# Minibinder design against a tick lipid-recognition protein

The target is the MD-2-related lipid-recognition domain-containing protein from Ixodidae.

Target sequence: MTQRVPSAYRATFLVLLTTSLAGHCWAAWKSCTANNGQVLDLSVDTPCNKDRYVLQKGTNVTLNVQFWSSVDSDQVKVRAHGFVMGMPIPLKMPNEDGCKDSGIECPVKNGERYAYVQKFEVKPSYPKMSANLRWSLGDSNGGTVACVVLPVEIIE

Starting binder sequence: DEEFDDDFFDEFYAKDEENFEKNLKKFFKKKFKKEFEKGELTEEELEKLFEEYLKIRKAFLAFSQ

Modelled complex:
């Protein structure tokens, strides 16, 4: 396999994406500090407006996070916060136990990759506004194995 | 972004509950300290912003209000 083959596929891939995914949020999410792991990829089943993920109230959103762990951990704890005016607001996830019904088989092991998949509800009571969503996975040692920030827009 | 790692959240929410809103307001004022010192924000405007933040926070935390 040569270095030129990946480049050709990347160019073809980008052209196809631009023609078939109007309104797509390219690289809208970003990683945040995780001392015990690294996010490899993230997908959300929502549309995008400019660079924000569109969250429609009263619907469910599926979050898929691929990460690898640099520690052994018996636990994976889900944390989510909305940021408004630069201030955190804790968001109740339907399942805060990342070892249960998430696709992660615990214990997580040093050097291994995992996929976290979970639905969460955009509650009807949420205000219609823009915010930054910080989502993270904590480990048994008080550390973090995955952390992402998503700019979002909550709509009716 | 990096100011709000998981250690921050553990410490922020671990403070005693009797002083939680006081600590929240103190942290909120810290976020707007620069604008306040420049005269770009009055004390009244800062209080109004904090009350709006609390209203938004309550809406996010509500389950069936």

All structures and binding effects described here are computed predictions, plausible but not measured.

1. With Phe4Leu, Phe9Ile and Leu49Phe, the binder is predicted to bind more weakly than the starting sequence, which remains the working design. The smaller residues at 4 and 9 keep target Phe83 but release Pro88, which binder Phe8 and Phe12 take up. Binder Asp6 also loses its salt bridge to target Arg79. Fuller contact between position 49 and target Met85 apparently does not compensate.

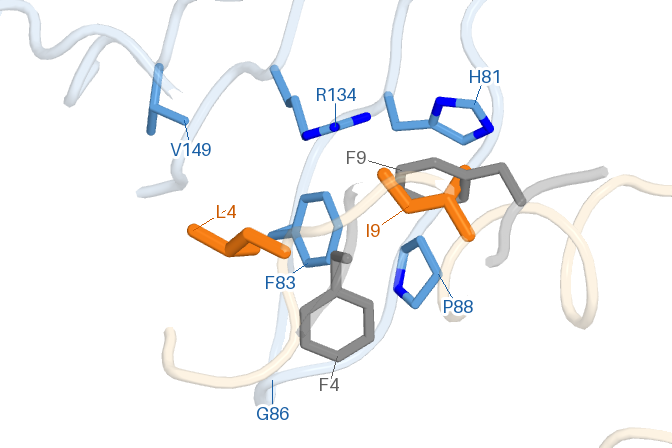
Phe9Ile and Phe4Leu, with old side chains gray, new ones orange, and target residues including His81, Phe83, Pro88 and Arg134 blue. In every panel, a dashed line is a polar contact in that particular model; the description keeps to bonds found in a majority of the models.

2. Glu2Leu, Ile56Met and Phe63His together are predicted to diminish binding. Leu2 reaches target Phe83 and Val149, Met56 adds target Met85, and His63 trades target Lys92 for Lys123. However, binder Asp6 loses polar links to target Arg79 and Thr144, which may outweigh the added hydrophobic contact.

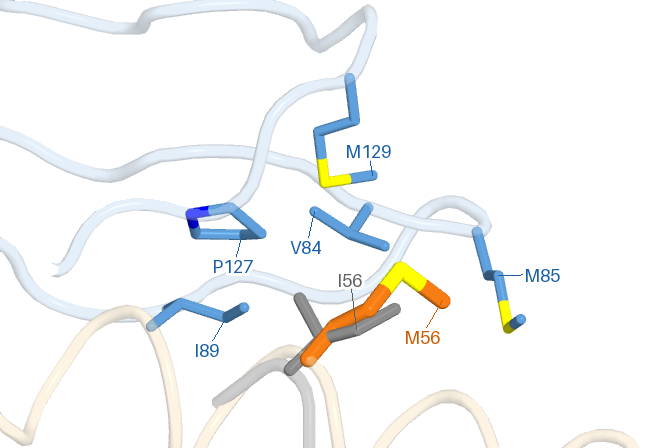
Ile56Met beside target Val84, Met85 and Met129.

3. The candidate carrying Asp7Asn and Phe28Leu is predicted to bind more weakly. Position 7 only grazes target Gly142 either way. In helix 2, Phe28 spans target Met85 and Met87, whereas leucine reaches only Met87. Aromatic rings pair well with methionine, so losing the ring is a plausible cause.

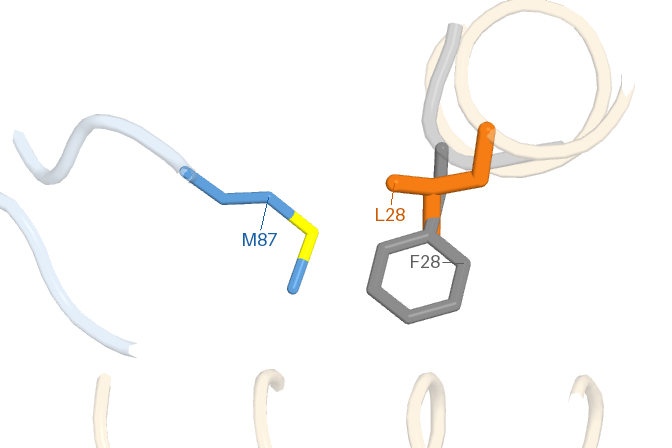
Phe28Leu near target Met87, with the old binder overlaid on the new pose.

4. Combining Phe9Met, Phe28Ile and Ala59Met is predicted to diminish binding sharply. Beforehand, Phe9 lies against target His81, Phe83, Pro88 and Arg134, Phe28 against target Met85 and Met87, and Ala59 against target Pro127. The candidate, altered in every helix, cannot be placed reliably on the target, so contacts cannot show which mutation matters.

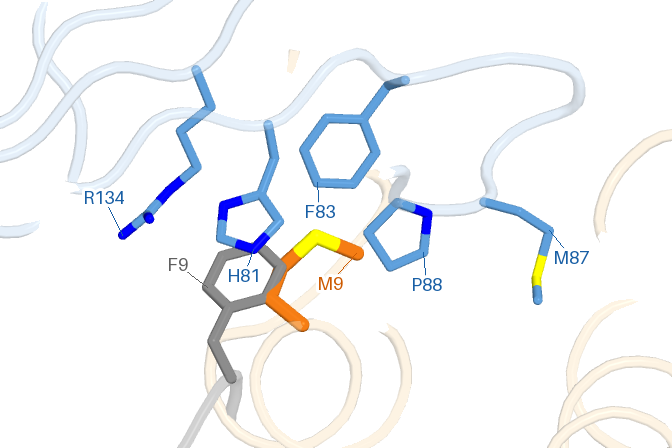
Phe9Met overlaid on the earlier pose, near target His81, Phe83, Pro88 and Arg134.

5. Asp5Ser with Phe60Asn gives a candidate predicted to bind far more weakly. Asp5 is peripheral, but Phe60 in helix 3 nestles among target Ile89, Leu91, Tyr126, Pro127, Met129 and Ile154. A small polar amide probably suits this hydrophobic pocket poorly, although the new complex is too uncertain to inspect.

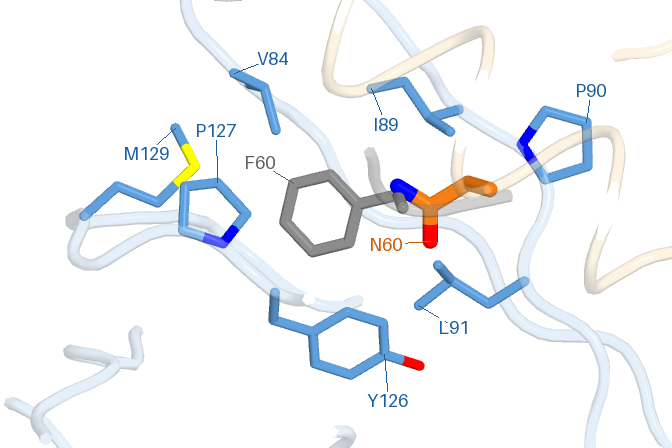
Phe60Asn among target Ile89, Leu91, Tyr126, Pro127 and Met129.

6. Asp5Asn and Phe9Leu are predicted to boost binding, and both enter the working design. In helix 1, Leu9 retains target His81, Pro88 and Arg134 while giving up Phe83. Asn5, in the preceding loop, only skims target Thr33 and Arg134. Leucine may fit this surface more comfortably, but the contacts do not clearly explain the gain.

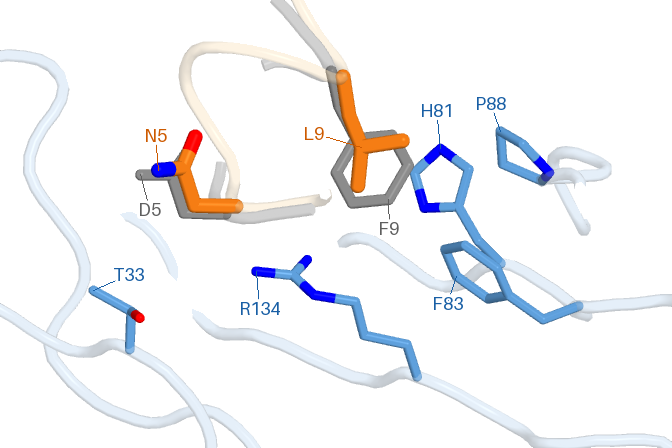
Phe9Leu and Asp5Asn with target Thr33, His81, Phe83, Pro88 and Arg134.

7. Glu2Ser, Asp6Gln and Phe28Leu are predicted to diminish binding greatly. Asp6 forms salt bridges with target Arg79 and Arg134; neutral glutamine loses these and the hydrogen bond to target Thr144, though it keeps one to Ser136. Ser2 lets go of target Thr33, and Leu28 again misses target Met85. The lost charge probably contributes, though its share is not isolated.

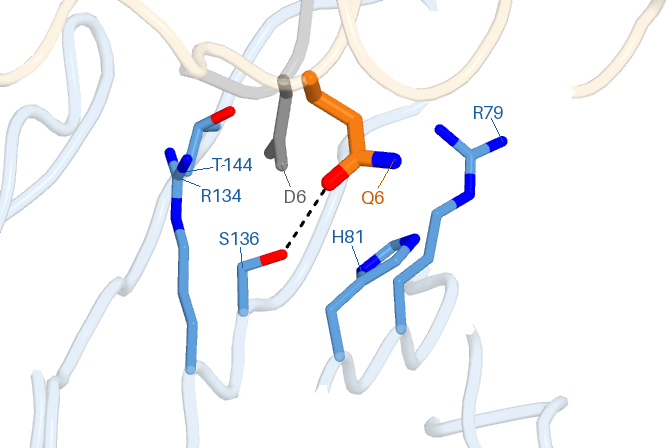
Asp6Gln facing target Arg79, Arg134, Ser136 and Thr144.

8. With Leu9Pro and Leu61Phe, the binder is predicted to bind more weakly. Position 9 loses its hold on target His81, Pro88 and Arg134, and Phe61 keeps target Pro90 but not Ile89. Proline lacks a backbone amide hydrogen and may distort helix 1, consistent with binder Asp6 parting from target Arg79.

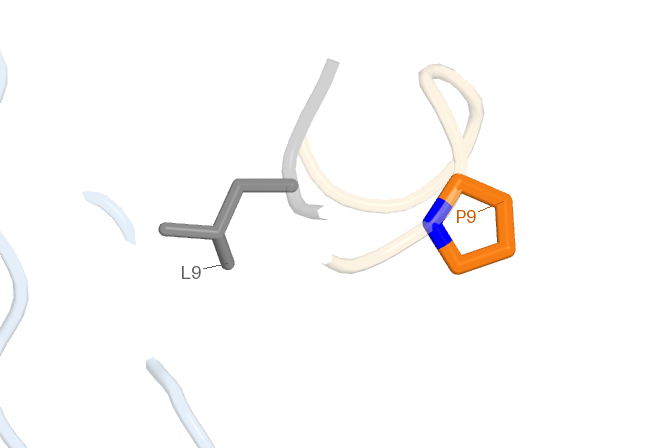
Leu9Pro, with the old binder overlaid on the new pose.

9. The candidate with Phe20Gln and Phe27Trp is predicted to bind more tightly and becomes the working design. Both mutations lie in helix 2. Position 20 has no lasting target contact before or after, and either ring at 27 rests against target Met87. The unchanged contacts leave the improvement unexplained.

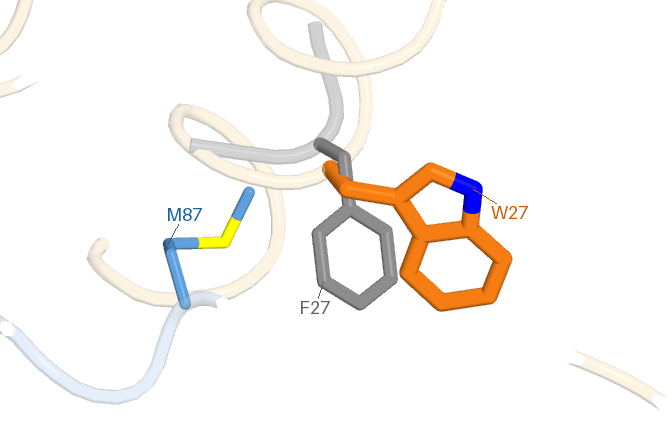
Phe27Trp next to target Met87.

10. Asn5Asp, Phe12Leu and Trp27Ala are predicted to boost binding, and all are carried forward. Leu12 in helix 1 settles against target Pro88 and Pro90, where phenylalanine had no stable contact. Ala27 still reaches target Met87, while the restored Asp5 does not engage the target. Leucine's fit against the nonpolar proline rings is a plausible source of the gain, but it is not tested alone.

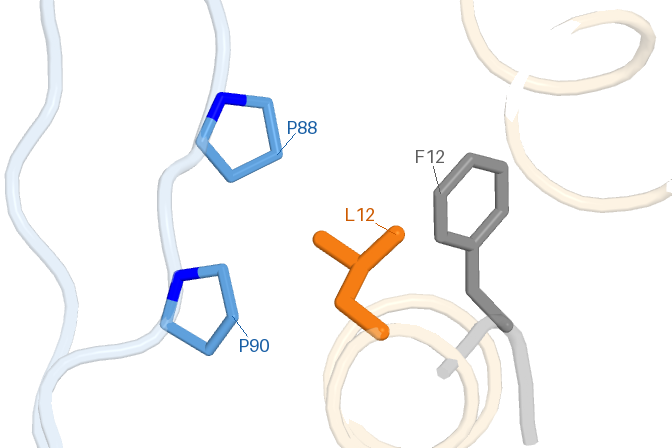
Phe12Leu by target Pro88 and Pro90, with the old binder overlaid on the new pose.

11. Ala14Asp plus Phe60Asn is predicted to diminish binding, so candidate 10 stays the working design. Position 14 is off the interface in both forms. Asn60 abandons the pocket around target Ile89, Tyr126 and Met129 and merely brushes Pro90, while binder Ala59 loses target Pro127. As in candidate 5, the pocket seems to need a hydrophobic occupant.

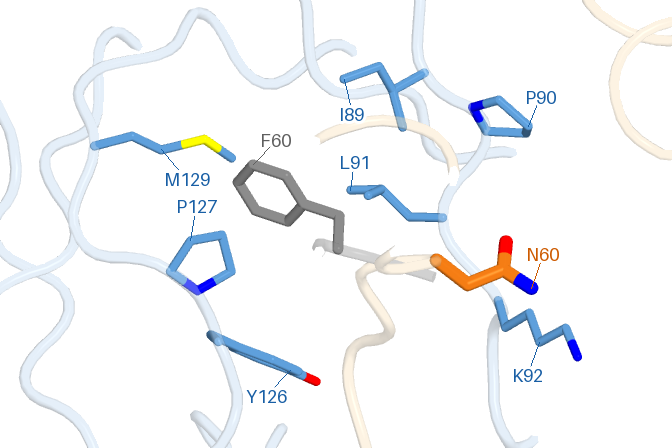
Phe60Asn with target Ile89, Pro90, Tyr126, Pro127 and Met129.

12. A binder bearing Leu9Pro and Phe28Tyr is predicted to bind much more weakly. Proline forfeits the packing of Leu9 and its backbone hydrogen bond to target His81, and binder Asp6 loses its salt bridge to target Arg134. Tyr28 keeps target Met87 but not Met85, so a ring alone does not guarantee that contact.

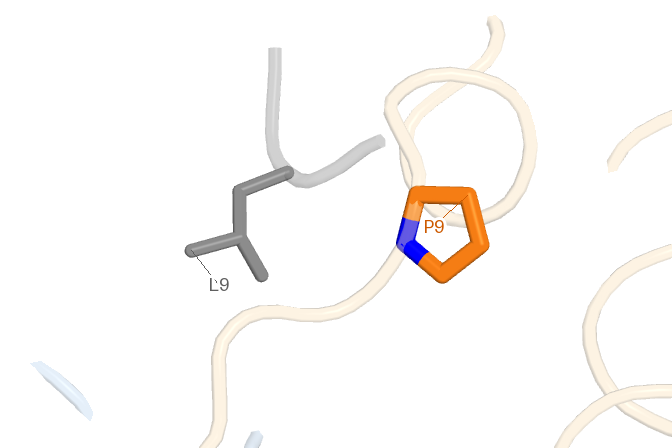
Leu9Pro, with the earlier binder superimposed on the new pose.

13. Leu24Phe, Ala27Trp and Phe60Met are predicted to diminish binding severely. Phe24 adds target Pro88 and Trp27 stays on target Met87, but binder Leu12 and Phe28 lose those respective partners, suggesting crowding. Flexible Met60 keeps target Ile89, Tyr126 and Pro127 yet misses Met129 and Ile154, apparently filling the pocket less fully than the ring.

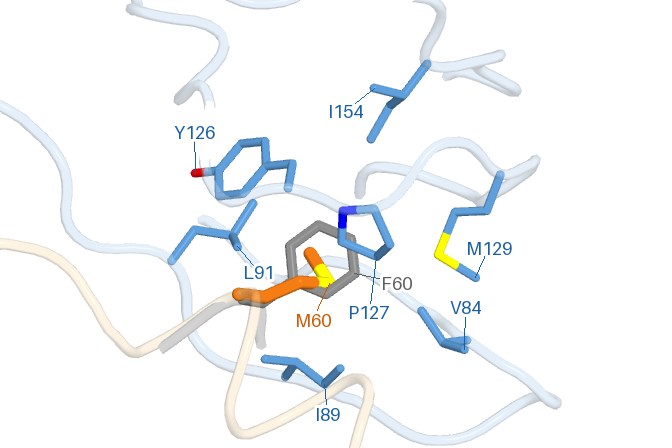
Phe60Met among target Ile89, Tyr126, Pro127, Met129 and Ile154.

14. With Asp10Trp and Tyr53Leu, the candidate is predicted to bind more weakly. Trp10 lies against target Arg79 and Gly138 but cannot replace the salt bridge to that arginine. In helix 3, Leu53 adds target Val84 and Met85 while losing the tyrosine's hydrogen bond to the backbone of target Pro88. Extra nonpolar contact seems a poor exchange for these polar links.

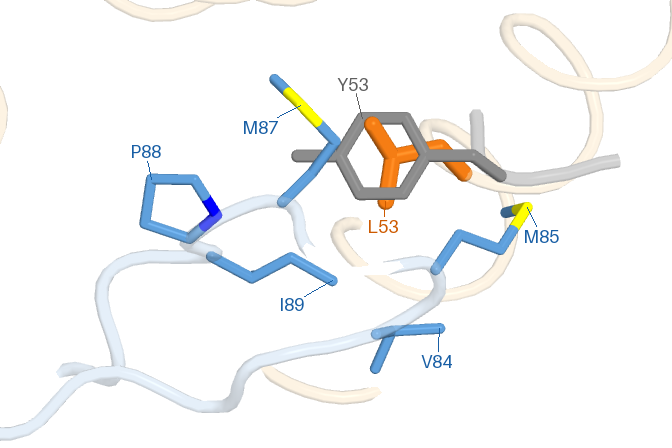
Tyr53Leu alongside target Val84, Met85, Met87, Pro88 and Ile89.

15. Pairing Leu9Ile with Asp10Leu is predicted to diminish binding. Ile9 still touches target His81 and Pro88 but loses Arg134 and the backbone hydrogen bond to His81, perhaps because branching close to the backbone suits a helix less well. Uncharged Leu10 gives up target Arg79 altogether.

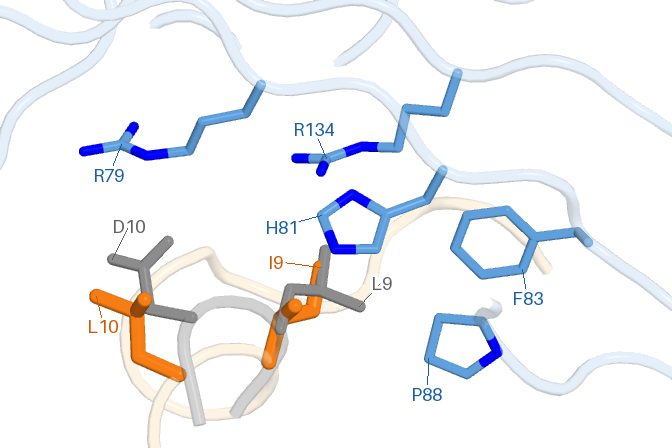
Leu9Ile and Asp10Leu near target Arg79, His81, Pro88 and Arg134.

16. Leu9Lys and Phe32Met yield a binder predicted to bind far more weakly. Met32 makes fuller contact with target Met85, but Lys9 disengages from target His81, Pro88 and Arg134, and the salt bridge from binder Asp10 to target Arg79 disappears. A positive charge is probably unwelcome so near these arginines.

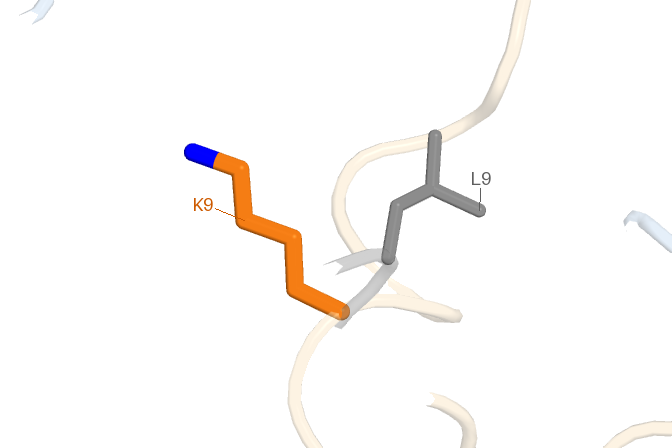
Leu9Lys, with the old binder overlaid on the new pose.

17. Together, Phe28Leu, Phe60Leu and Ser64Ala are predicted to diminish binding. Leu28 once more lacks target Met85, and Leu60, like methionine before it, falls short of target Met129 and Ile154. Position 64 remains at the fringe. Hydrophobicity without phenylalanine's size and shape appears insufficient at 28 and 60, although their effects are not separated.

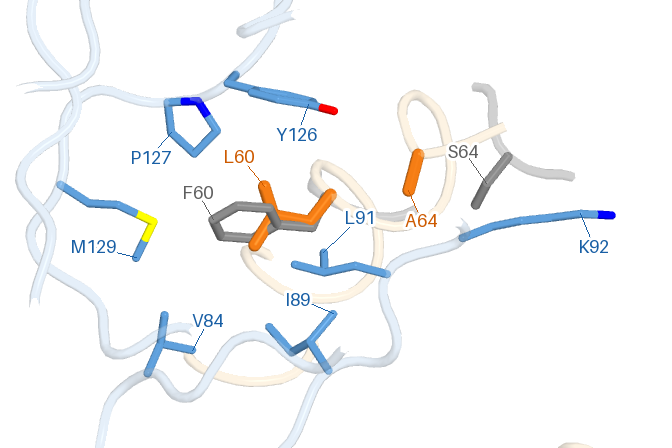
Phe60Leu and Ser64Ala with target Ile89, Lys92, Tyr126, Pro127 and Met129.

18. The candidate with Asp6Tyr and Leu12Gln is predicted to bind much more weakly. Tyr6 trades the aspartate's salt bridges for contact with target His81, Phe83, Pro88 and Arg134, seemingly displacing binder Leu9 from part of that patch. Polar Gln12 leaves target Pro88 and Pro90. Binder Asp7 takes over from Asp10 in pairing with target Arg79, apparently without offsetting the losses.

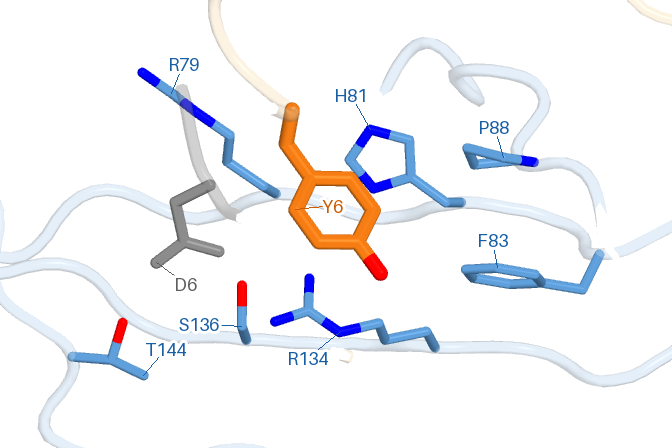
Asp6Tyr amid target Arg79, His81, Phe83, Pro88 and Arg134.

19. Leu9Tyr and Leu49Gln are predicted to diminish binding. Tyr9 keeps leucine's neighbours and adds target Phe83, but the backbone hydrogen bond to target His81 is lost. Gln49 remains against target Met85, offering a polar amide to a nonpolar side chain. Either mutation could be responsible.

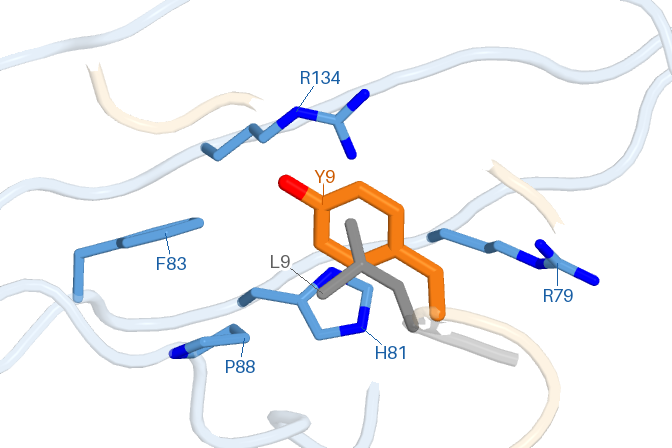
Leu9Tyr beside target Arg79, His81, Phe83, Pro88 and Arg134.

The best design overall is candidate 10, which is predicted to bind far more tightly than the start and has a confidently modelled interface. It carries Phe9Leu, Phe12Leu, Phe20Gln and Phe27Ala, with position 5 back at aspartate.

Final binder sequence: DEEFDDDFLDELYAKDEENQEKNLKKAFKKKFKKEFEKGELTEEELEKLFEEYLKIRKAFLAFSQ

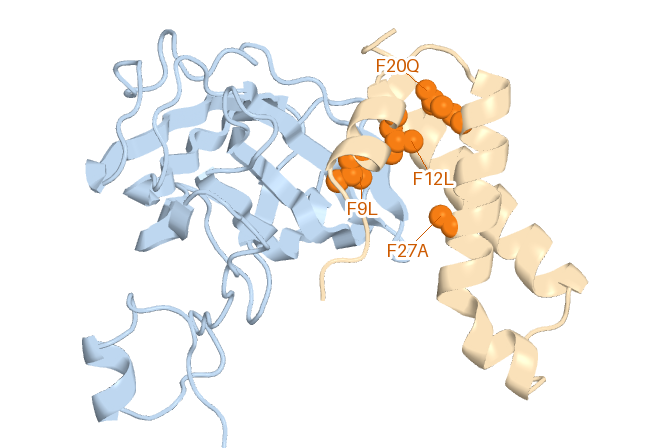
The final complex, with the target pale blue, the binder pale orange and side chains that differ from the start as orange spheres.

The predictions favor a binder that combines an acidic patch with a closely fitted hydrophobic face, though each position's role is inferred from grouped mutations. In helix 1, they favor Asp6 and Asp10 opposite target Arg79, with Asp6 also reaching target Arg134. Leucine is preferred at 9, against target His81, Pro88 and Arg134, and at 12, against target Pro88 and Pro90.

In the other helices, the predictions favor Phe28 across target Met85 and Met87, a nonpolar Leu49 beside target Met85, and Tyr53 hydrogen bonded to the backbone of target Pro88. Phe60 supplies the large ring for the pocket formed by target Ile89, Tyr126, Pro127, Met129 and Ile154, while alanine suffices at binder position 27. They disfavor removing the charges at 6 and 10, placing proline or lysine at 9, replacing phenylalanine at 28 or 60, and adding bulk that displaces existing contacts.